# Designing an antibody Fv against a Clostridioides difficile 3H domain-containing protein

The target is a 3H domain-containing protein from Clostridioides difficile, possibly just one domain of it.

Target sequence: MRARGFEIIATPQGYIIYNQPYFTKQIKCKNHKDSKEIYDELKIIVDLGGIIKDVIVNHPTYGQITAELNIYSKMDIDNFMKKVETNEFKQLSVLTECSHIHTIEAIKEETIEAIVKELKDNGILS

Starting Fv: VH: QVQLKESGPGLVAPSQSLSITCTVSGFSLTSYGVNWVRQPPGKGLEWLGMILPLGFTGYNSALKSRLSISKDNSKSQVFLKMNSLHTDDTARYYCAREDGTIFAYWGQGTTLTVSS VL: DIQMTQSPASLSASVGETVTITCRASGNIDGKLAWYQQKQGKSPQLLVYYASTLADGVPSRFSGSGSGTQYSLKINSLQPEDFGSYYCQHIIRAPWTFGGGTKLEIK

Backbone model:
């Protein structure tokens, strides 16, 4: 028990204590043709029980840039997609022009394995 | 009239953490990125990192493990956090608005001294 | 990462003289270079961007030039207010590195 490092995470089913090791993996994904492909990628991960912590891009102008996402649910996906679709800033197109990396987390290692397999089967992994 | 203003603690002990706030006015953080630059006494300018309108961040690779940049768009504030301070981190810290890679508007800067 | 080498590190000149400050990039930056002036105790101020475009309000006695890896800032007919430090910065891609600076002293 890391008493000072223990966190309580609210979930739809109640509270969990963040003292379980989370399984974490960085996955590299192909660039997308449009926002629908972005949505489909995020949905695969979330539907299988993954948490999307961030997106990391090696941008030709801005170098390695990272955005914290913390996407746990379909509602989080929908909120993220609104930002992507407003097109307020041209860096948003980074996901359609560049390959990118997601850091994903899950409570079970099997969940990580299932996510990787499903993304591979759908031709999303690069 | 675009303005940026840095505020910070002034004096911090080694191994502690720094938090500096850049308060902006005359533009929206959803439209322009902000960069952090520091200048040790009598020395040149060093780019530290940036936060872009959608919240993407990028960092100087030499400092990346110790830096965190975040913002609150509704408060028009950008935050620079630096952990594990050394005396070599003594400098004047600036925030600057990015206009298509160009740093056209700078804050006045705030001085941080790291001393035992 | 692209490094900028700026010279000279310091320079003394009289009012009315013409001076040139140079910057060399470690790789091609395709004209994507900015120049800043910093007066003592003040924030940097943009003078030139894209190698040769003067920022708004900058006197025409300032001019930038160069291409590829070699760039220069020229100040014609120095005025007392030109005293201070000058920095180049490439703006082609992050990380945004600066030259080491040139301290211009009027003598």
């Amino acid at each position: 028990m890391r008493a000072r490092g223990f966190e309580i995470i609210a979930t739809p089913q109640g509270y969990i204590i963040y003292n379980q090791p989370y399984f974490t993996k960085q996955i590299k994904c192909k660039n997308h043709k449009d926002s629908k492909e972005i949505y489909d990628e995020l949905k695969i991960i979330v539907d299988l029980g993954g948490i999307i912590k961030d997106v990391i891009v090696n941008h030709p102008t801005y170098g390695q840039i990272t955005a914290e996402l913390n996407i746990y649910s379909k509602m989080d996906i929908d909120n993220f997609m609104k930002k992507v679709e407003t097109n307020e800033f041209k860096q948003l197109s980074v996901l359609t022009e560049c390959s990118h990396i997601h850091t994903i987390e899950a409570i079970k290692e099997e969940t990580i394995e299932a996510i990787v397999k499903e993304l591979k089967d759908n031709g999303i992994l690069s | 009239q675009v303005q940026l203003k840095e505020s910070g603690p002034g004096l911090v002990a080694p191994s502690q953490s720094l938090s500096i706030t850049c308060t902006v006015s005359g533009f929206s953080l959803t439209s322009y990125g902000v960069n952090w630059v520091r200048q040790p006494p009598g020395k040149g300018l060093e780019w530290l990192g940036m936060i872009l309108p959608l919240g993407f961040t990028g960092y100087n690779s030499a400092l990346k493990s110790r830096l965190s940049i975040s913002k609150d768009n509704s408060k028009s504030q950008v935050f620079l956090k630096m952990n594990s301070l050394h005396t070599d981190d003594t400098a004047r810290y600036y925030c600057a608005r990015e206009d298509g890679t160009i740093f056209a508007y700078w804050g006045q800067g705030t001085t941080l001294t790291v001393s035992s | 990462d692209i490094q900028m080498t700026q010279s000279p590190a310091s320079l003394s000149a009289s009012v009315g003289e013409t001076v040139t400050i140079t910057c060399r990039a470690s790789g091609n930056i395709d004209g994507k270079l900015a120049w800043y002036q910093q007066k003592q105790g003040k924030s940097p101020q943009l003078l030139v961007y894209y190698a040769s475009t003067l920022a708004d309000g900058v006197p025409s006695r300032f001019s930038g030039s160069g291409s590829g890896t070699q760039y220069s800032l020229k100040i014609n007919s120095l005025q007392p207010e030109d005293f201070g430090s000058y920095y180049c910065q490439h703006i082609i891609r992050a990380p945004w590195t600066f030259g080491g600076g040139t301290k211009l002293e009027i003598k």

Binder residues carry H: or L: for the heavy or light chain, target residues have no prefix, and numbering is sequential along each chain. All structures and binding changes are computed, and none has been checked by experiment.

The starting design lays CDR-H2 along a target strand. H:Thr57 hydrogen-bonds to the backbone of Thr66, while H:Phe56 rests among Val55, Ile65, Thr66, Ala67 and Val94. In the adjoining target loop, Tyr62 is surrounded by H:Met50, H:Leu52, H:Glu98, L:Ala94 and L:Trp96, and Thr61 pairs with the backbone of L:Ala94. This design is our first running best.

## 1. H:L52K and H:F56D

H:L52K with H:F56D leaves the predicted hold on the target far looser. H:Leu52 normally lies against Tyr62 and Gln91, and H:Phe56 covers a largely nonpolar patch. The variant cannot be placed reliably, but burying two charges there would plausibly be costly.

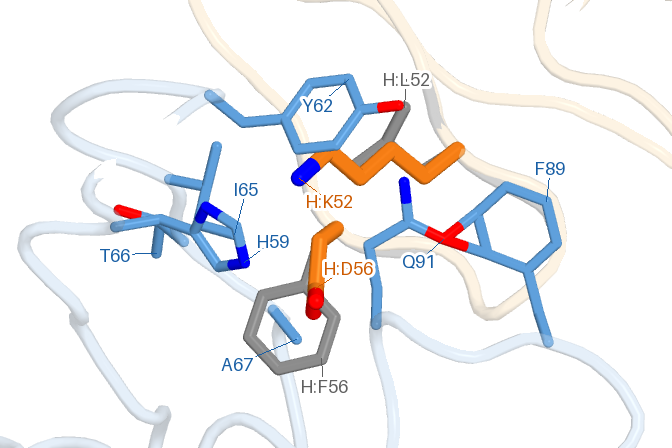
H:L52K and H:F56D overlaid on the earlier pose near Tyr62, Ile65 and Gln91, with old side chains gray, new ones orange and target residues blue. Each close-up shows one of several predicted models, with close polar atoms joined by dashes; some don't hold up in repeat predictions, and the text doesn't count them.

## 2. H:L54Q and H:E98I

Carrying H:L54Q and H:E98I, the binder is predicted to be much weaker than the running best. Isoleucine cannot reproduce the hydrogen bond from H:Glu98 to Tyr62, and glutamine brings a polar group where H:Leu54 meets Leu92. Either could hurt, and there is no dependable model of the new contacts.

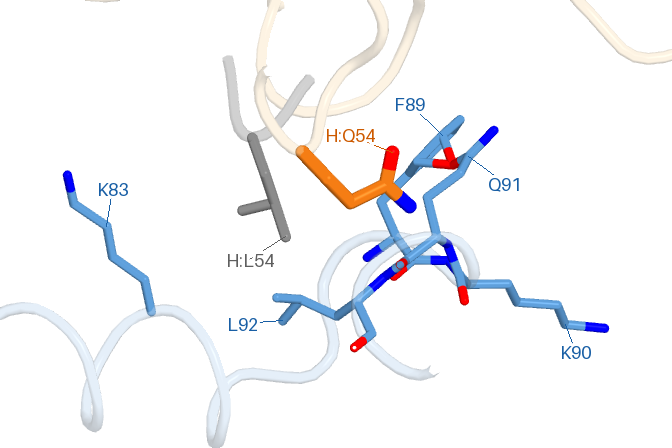
H:L54Q overlaid on the earlier pose near Lys83, Gln91 and Leu92.

## 3. H:G55P and H:F56T

Swapping in H:G55P and H:F56T produces looser modelled binding. H:Gly55 only grazes Thr66 and Ala67, but proline may constrain the loop, and threonine is probably too small to cover the patch under H:Phe56. Where the new side chains settle is uncertain.

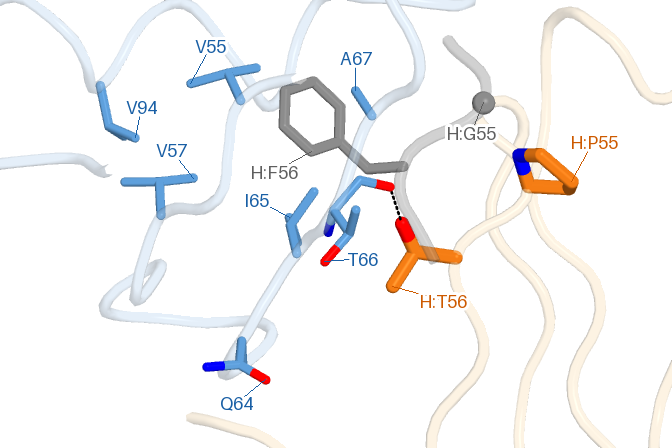
H:G55P and H:F56T beside Val55, Ile65, Thr66 and Ala67.

## 4. H:L52E and H:E98Q

For H:L52E with H:E98Q, the computed outcome is strongly negative for binding. Both original residues touch Tyr62, so the ring's nonpolar neighbour becomes charged just as its hydrogen-bond partner becomes neutral. That may explain the loss, though no trustworthy arrangement emerges.

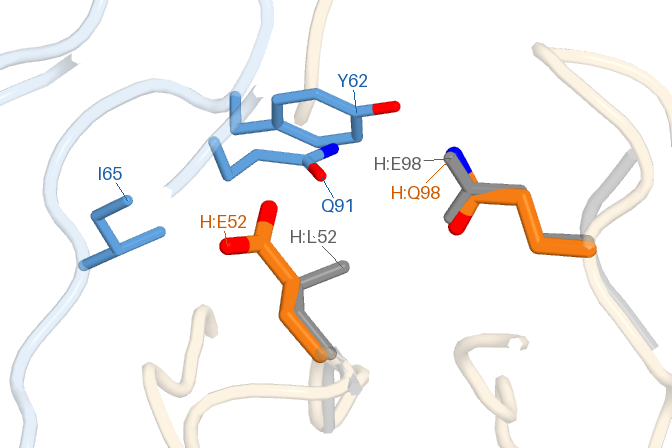
H:L52E and H:E98Q overlaid on the earlier pose around Tyr62, Ile65 and Gln91.

## 5. H:L54Y and H:T57V

Here H:L54Y and H:T57V lower predicted binding. Tyrosine may be too bulky where H:Leu54 meets Leu92, and valine lacks the hydroxyl that H:Thr57 offers the Thr66 backbone. With the complex poorly defined, neither swap can be singled out, and the starting design remains the running best.

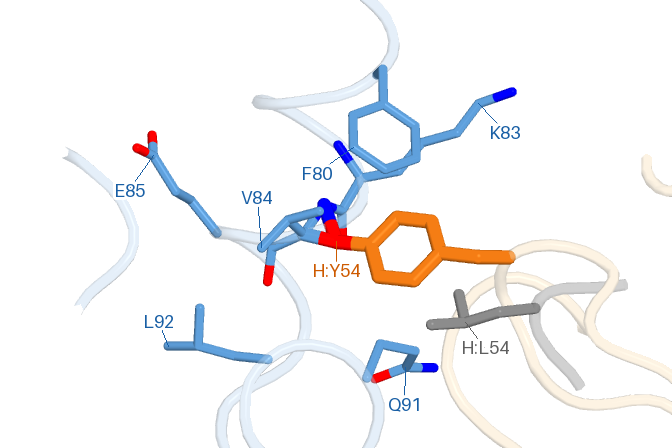
H:L54Y with Phe80, Lys83, Val84 and Leu92.

## 6. H:S31A and H:P53G

With H:S31A and H:P53G, interaction with the target is expected to be favoured. H:Ser31 brushes Phe89, whereas alanine brushes Lys90 and Gln91. H:Pro53 leans on Phe89, and glycine makes no lasting contact. These contacts do not explain the gain, although a more flexible CDR-H2 might settle better. Both swaps are carried forward.

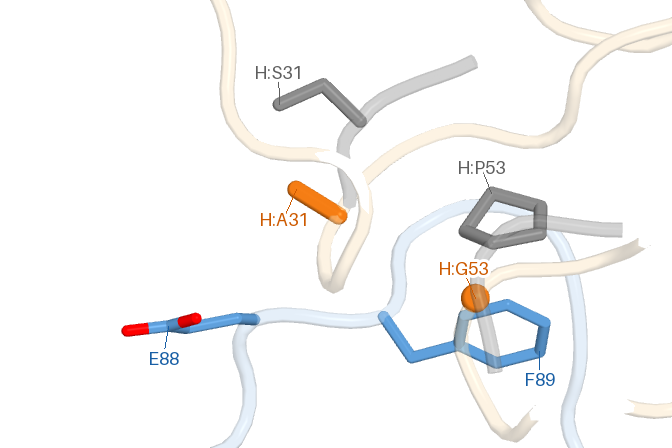
H:S31A and H:P53G near Glu88 and Phe89.

## 7. L:R93Q and L:W96L

L:R93Q with L:W96L leaves the modelled grip looser than that of the new running best. Glutamine rests on Thr61 as arginine does, but leucine loses the tryptophan's contact with Tyr62. The missing aromatic ring is the likelier cause, and neither swap is kept.

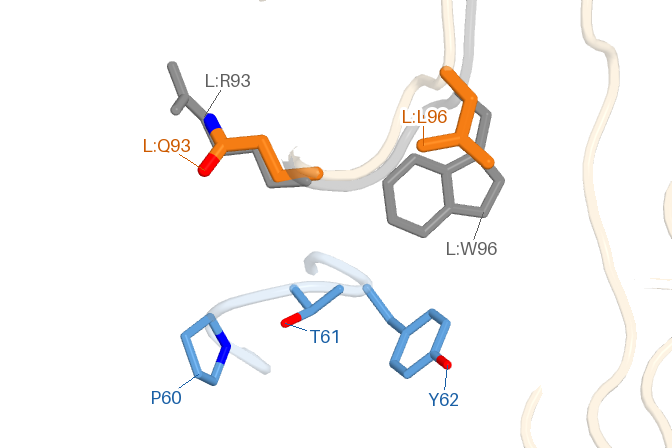
L:R93Q and L:W96L beside Pro60, Thr61 and Tyr62.

## 8. H:M50W and H:F56Y

Carrying H:M50W and H:F56Y, the Fv is predicted to be a far weaker binder. In the running best, H:Met50 lies against Tyr62, and the patch under H:Phe56 now includes Val57. The variant has no reliable placement, but tryptophan could crowd Tyr62, and the added hydroxyl may be hard to bury.

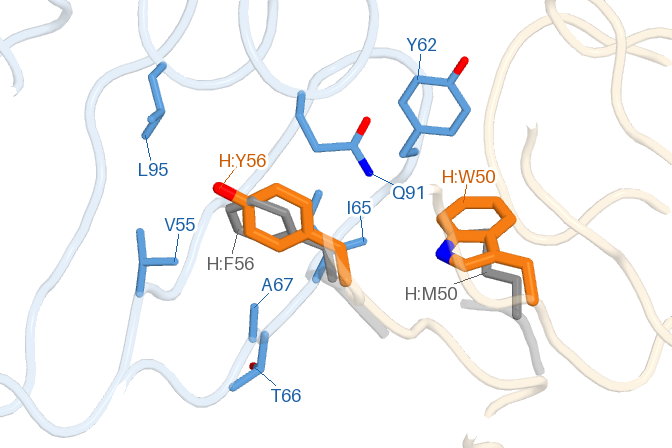
H:M50W and H:F56Y with Val55, Tyr62, Ile65 and Leu95.

## 9. H:L52S and H:F56N

Introducing H:L52S and H:F56N produces much looser computed binding. Smaller polar residues replace the leucine against Tyr62 and the phenylalanine against the strand. Their contacts are unresolved, but the result suggests that losing nonpolar bulk here is damaging even without adding charge.

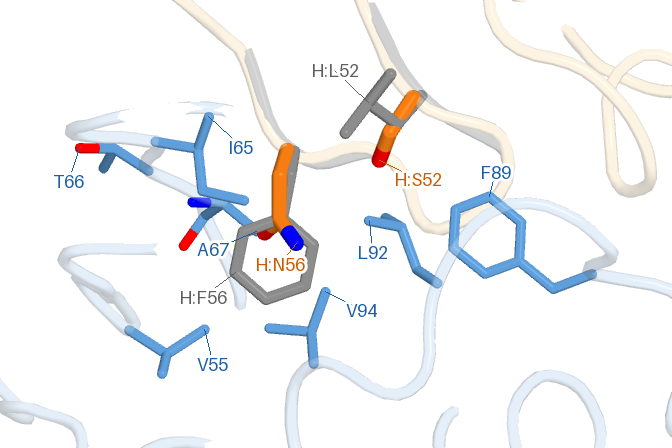
H:L52S and H:F56N overlaid on the earlier pose near Val55, Ile65 and Phe89.

## 10. H:A31L and H:L52F

For H:A31L with H:L52F, the computed outcome is essentially flat. H:Leu31 reaches Asn87, where alanine only skims the target. H:Phe52 keeps the Tyr62 contact and adds Ile65 and Gln91, while H:Leu54 picks up Phe80. A larger hydrophobic residue seems to fit at H:52, but the extra contacts bring no net benefit and the running best stands.

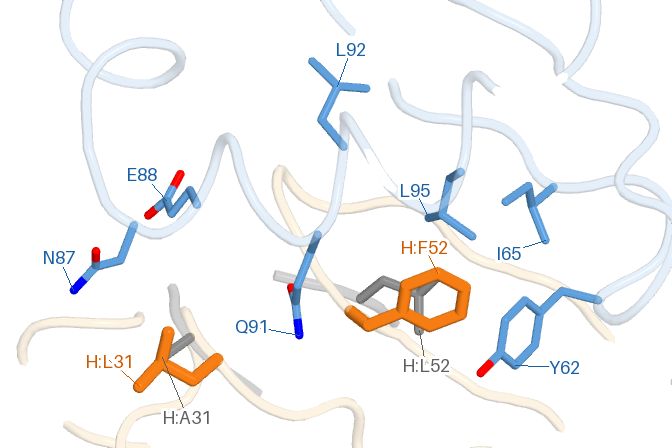
H:A31L and H:L52F with Tyr62, Ile65, Asn87 and Gln91.

## 11. L:R93T and L:W96F

Here L:R93T and L:W96F keep predicted binding about steady. Threonine retains arginine's packing against Thr61 and adds hydrogen bonds to the backbone of Pro60 and Thr61. Phenylalanine stays on Tyr62, unlike the earlier leucine, suggesting that a smaller aromatic ring can serve. The pair is not carried forward.

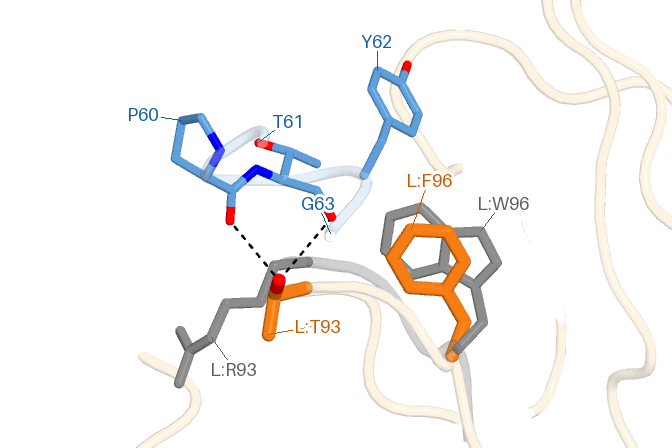
L:R93T and L:W96F beside Pro60, Thr61, Tyr62 and Gly63.

## 12. H:T57V and H:G100D

With H:T57V and H:G100D, the modelled interaction is favoured. Valine gives up threonine's side-chain hydrogen bond but keeps the backbone pairing with Thr66. H:Asp100 just reaches Tyr62, where glycine has no persistent contact. Little here accounts for the gain, but the hydroxyl looks dispensable, which casts suspicion on H:L54Y in variant 5. Both swaps join the running best.

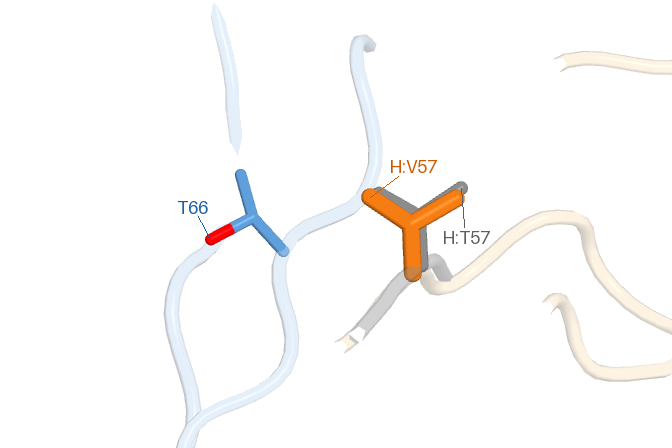
H:T57V beside Thr66.

## 13. H:F56Y and L:W96I

H:F56Y with L:W96I leaves the predicted hold far looser. Isoleucine removes the ring lying against Thr61 and Tyr62, and tyrosine again brings a hydroxyl to the nonpolar patch under H:Phe56. Both echo earlier losses, but no convincing complex forms in the model, and the blame cannot be divided.

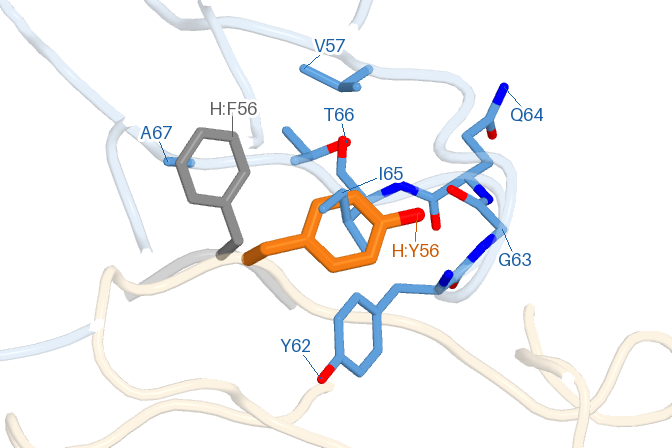
H:F56Y overlaid on the earlier pose near Val57, Ile65, Thr66 and Ala67.

## 14. H:A31S and H:L54A

Carrying H:A31S and H:L54A, the Fv is expected to bind much like the running best. Restoring serine loses a glancing contact with Glu88. H:Leu54 now rests on Lys83 and Gln91, and alanine keeps only Gln91 while adding a hydrogen bond to it through its own backbone. A large side chain seems unnecessary at H:54, though neither swap is retained.

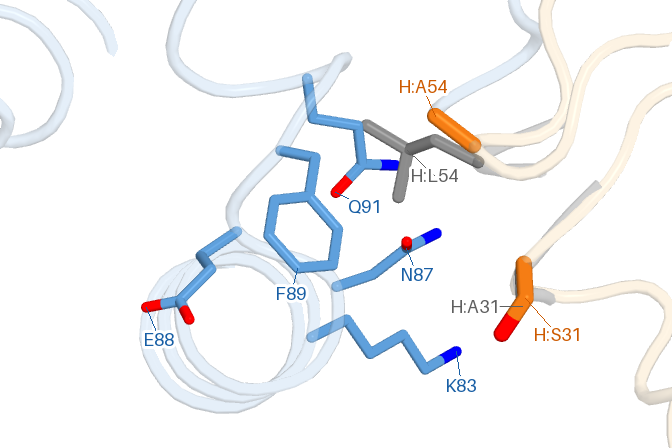
H:A31S and H:L54A with Lys83, Glu88 and Gln91.

## 15. H:L52T and H:E98D

Swapping in H:L52T and H:E98D produces looser predicted binding. Threonine loses leucine's contact with Tyr62 and merely grazes Gln91. Aspartate still hydrogen-bonds to Tyr62 but lacks glutamate's packing against it. The tyrosine appears to need close neighbours around its ring as well as a polar partner, and the running best is unchanged.

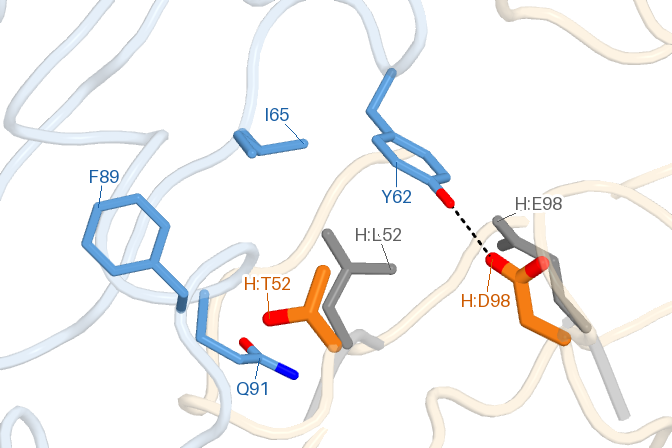
H:L52T and H:E98D around Tyr62, Ile65, Phe89 and Gln91.

## 16. H:G55N and L:R93T

For H:G55N with L:R93T, the computed outcome is positive for binding. Threonine again adds hydrogen bonds to the Pro60 and Thr61 backbone, while asparagine, like glycine, only skims Thr66 and Ala67. Nearby, H:Leu52 gains Ile65 and Phe89, H:Phe56 trades Val94 for Leu92, and H:Leu54 leaves Gln91. The new bonds and this repacking may both contribute, and both swaps are carried forward.

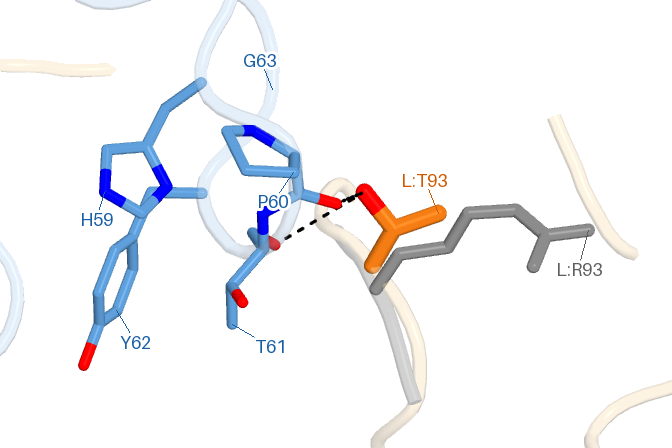
L:R93T beside Pro60, Thr61 and Tyr62.

## 17. H:Y32W and H:N55V

Here H:Y32W and H:N55V sharply lower predicted binding. Tryptophan brushes Phe89 as tyrosine does, valine sits more firmly on Ala67 than asparagine, and H:Phe56 regains Val94, so the contacts leave the loss unexplained. Perhaps the turn at H:55 needs backbone angles that suit glycine and asparagine but strain valine and proline. Neither swap is kept.

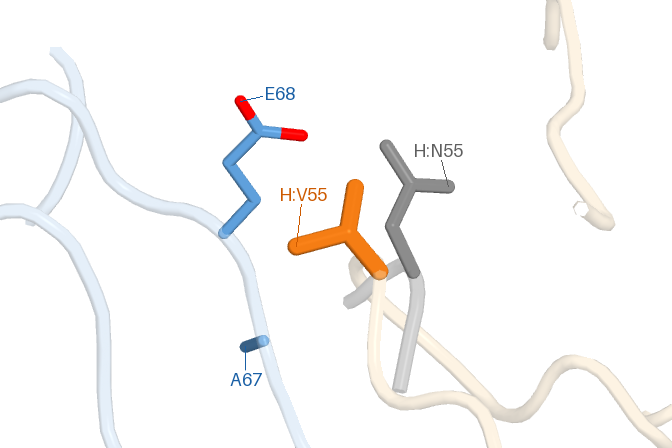
H:N55V beside Ala67 and Glu68.

## The final design and what the target wants

The overall best is variant 16: VH: QVQLKESGPGLVAPSQSLSITCTVSGFSLTAYGVNWVRQPPGKGLEWLGMILGLNFVGYNSALKSRLSISKDNSKSQVFLKMNSLHTDDTARYYCAREDDTIFAYWGQGTTLTVSS VL: DIQMTQSPASLSASVGETVTITCRASGNIDGKLAWYQQKQGKSPQLLVYYASTLADGVPSRFSGSGSGTQYSLKINSLQPEDFGSYYCQHIITAPWTFGGGTKLEIK

It carries H:S31A, H:P53G, H:G55N, H:T57V, H:G100D and L:R93T, and is predicted to bind far better than the start. Its interface is confidently modelled and includes hydrogen bonds from H:Thr30 to Glu88 and from H:Asp100 to Gln91.

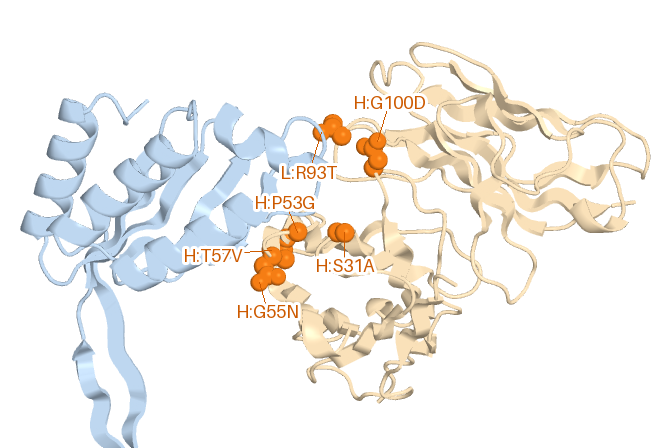
The final complex, with the target pale blue, the binder pale orange and side chains that differ from the start as orange spheres.

Because the swaps all come in pairs, preferences at single positions are inferences. The predictions favour enclosing Tyr62 with methionine at H:50, leucine or phenylalanine at H:52, an aromatic ring at L:96, and glutamate at H:98 for both packing and a hydrogen bond. They also favour phenylalanine at H:56 on the patch around Val55, Val57 and Ile65, since every variant replacing it loses ground, even with tyrosine.

Around these anchors, the favoured design pairs the backbone of H:57 with Thr66 and that of L:94 with Thr61, and uses threonine at L:93 to bond to the target loop. It has glycine at H:53, asparagine at H:55 and aspartate at H:100, while H:31 is permissive and H:54 accepts leucine or alanine. The predictions argue against charged or small polar residues at H:52 and H:56, aliphatic replacements at L:96, bulky aromatics at H:50 or H:54, and proline or valine at H:55.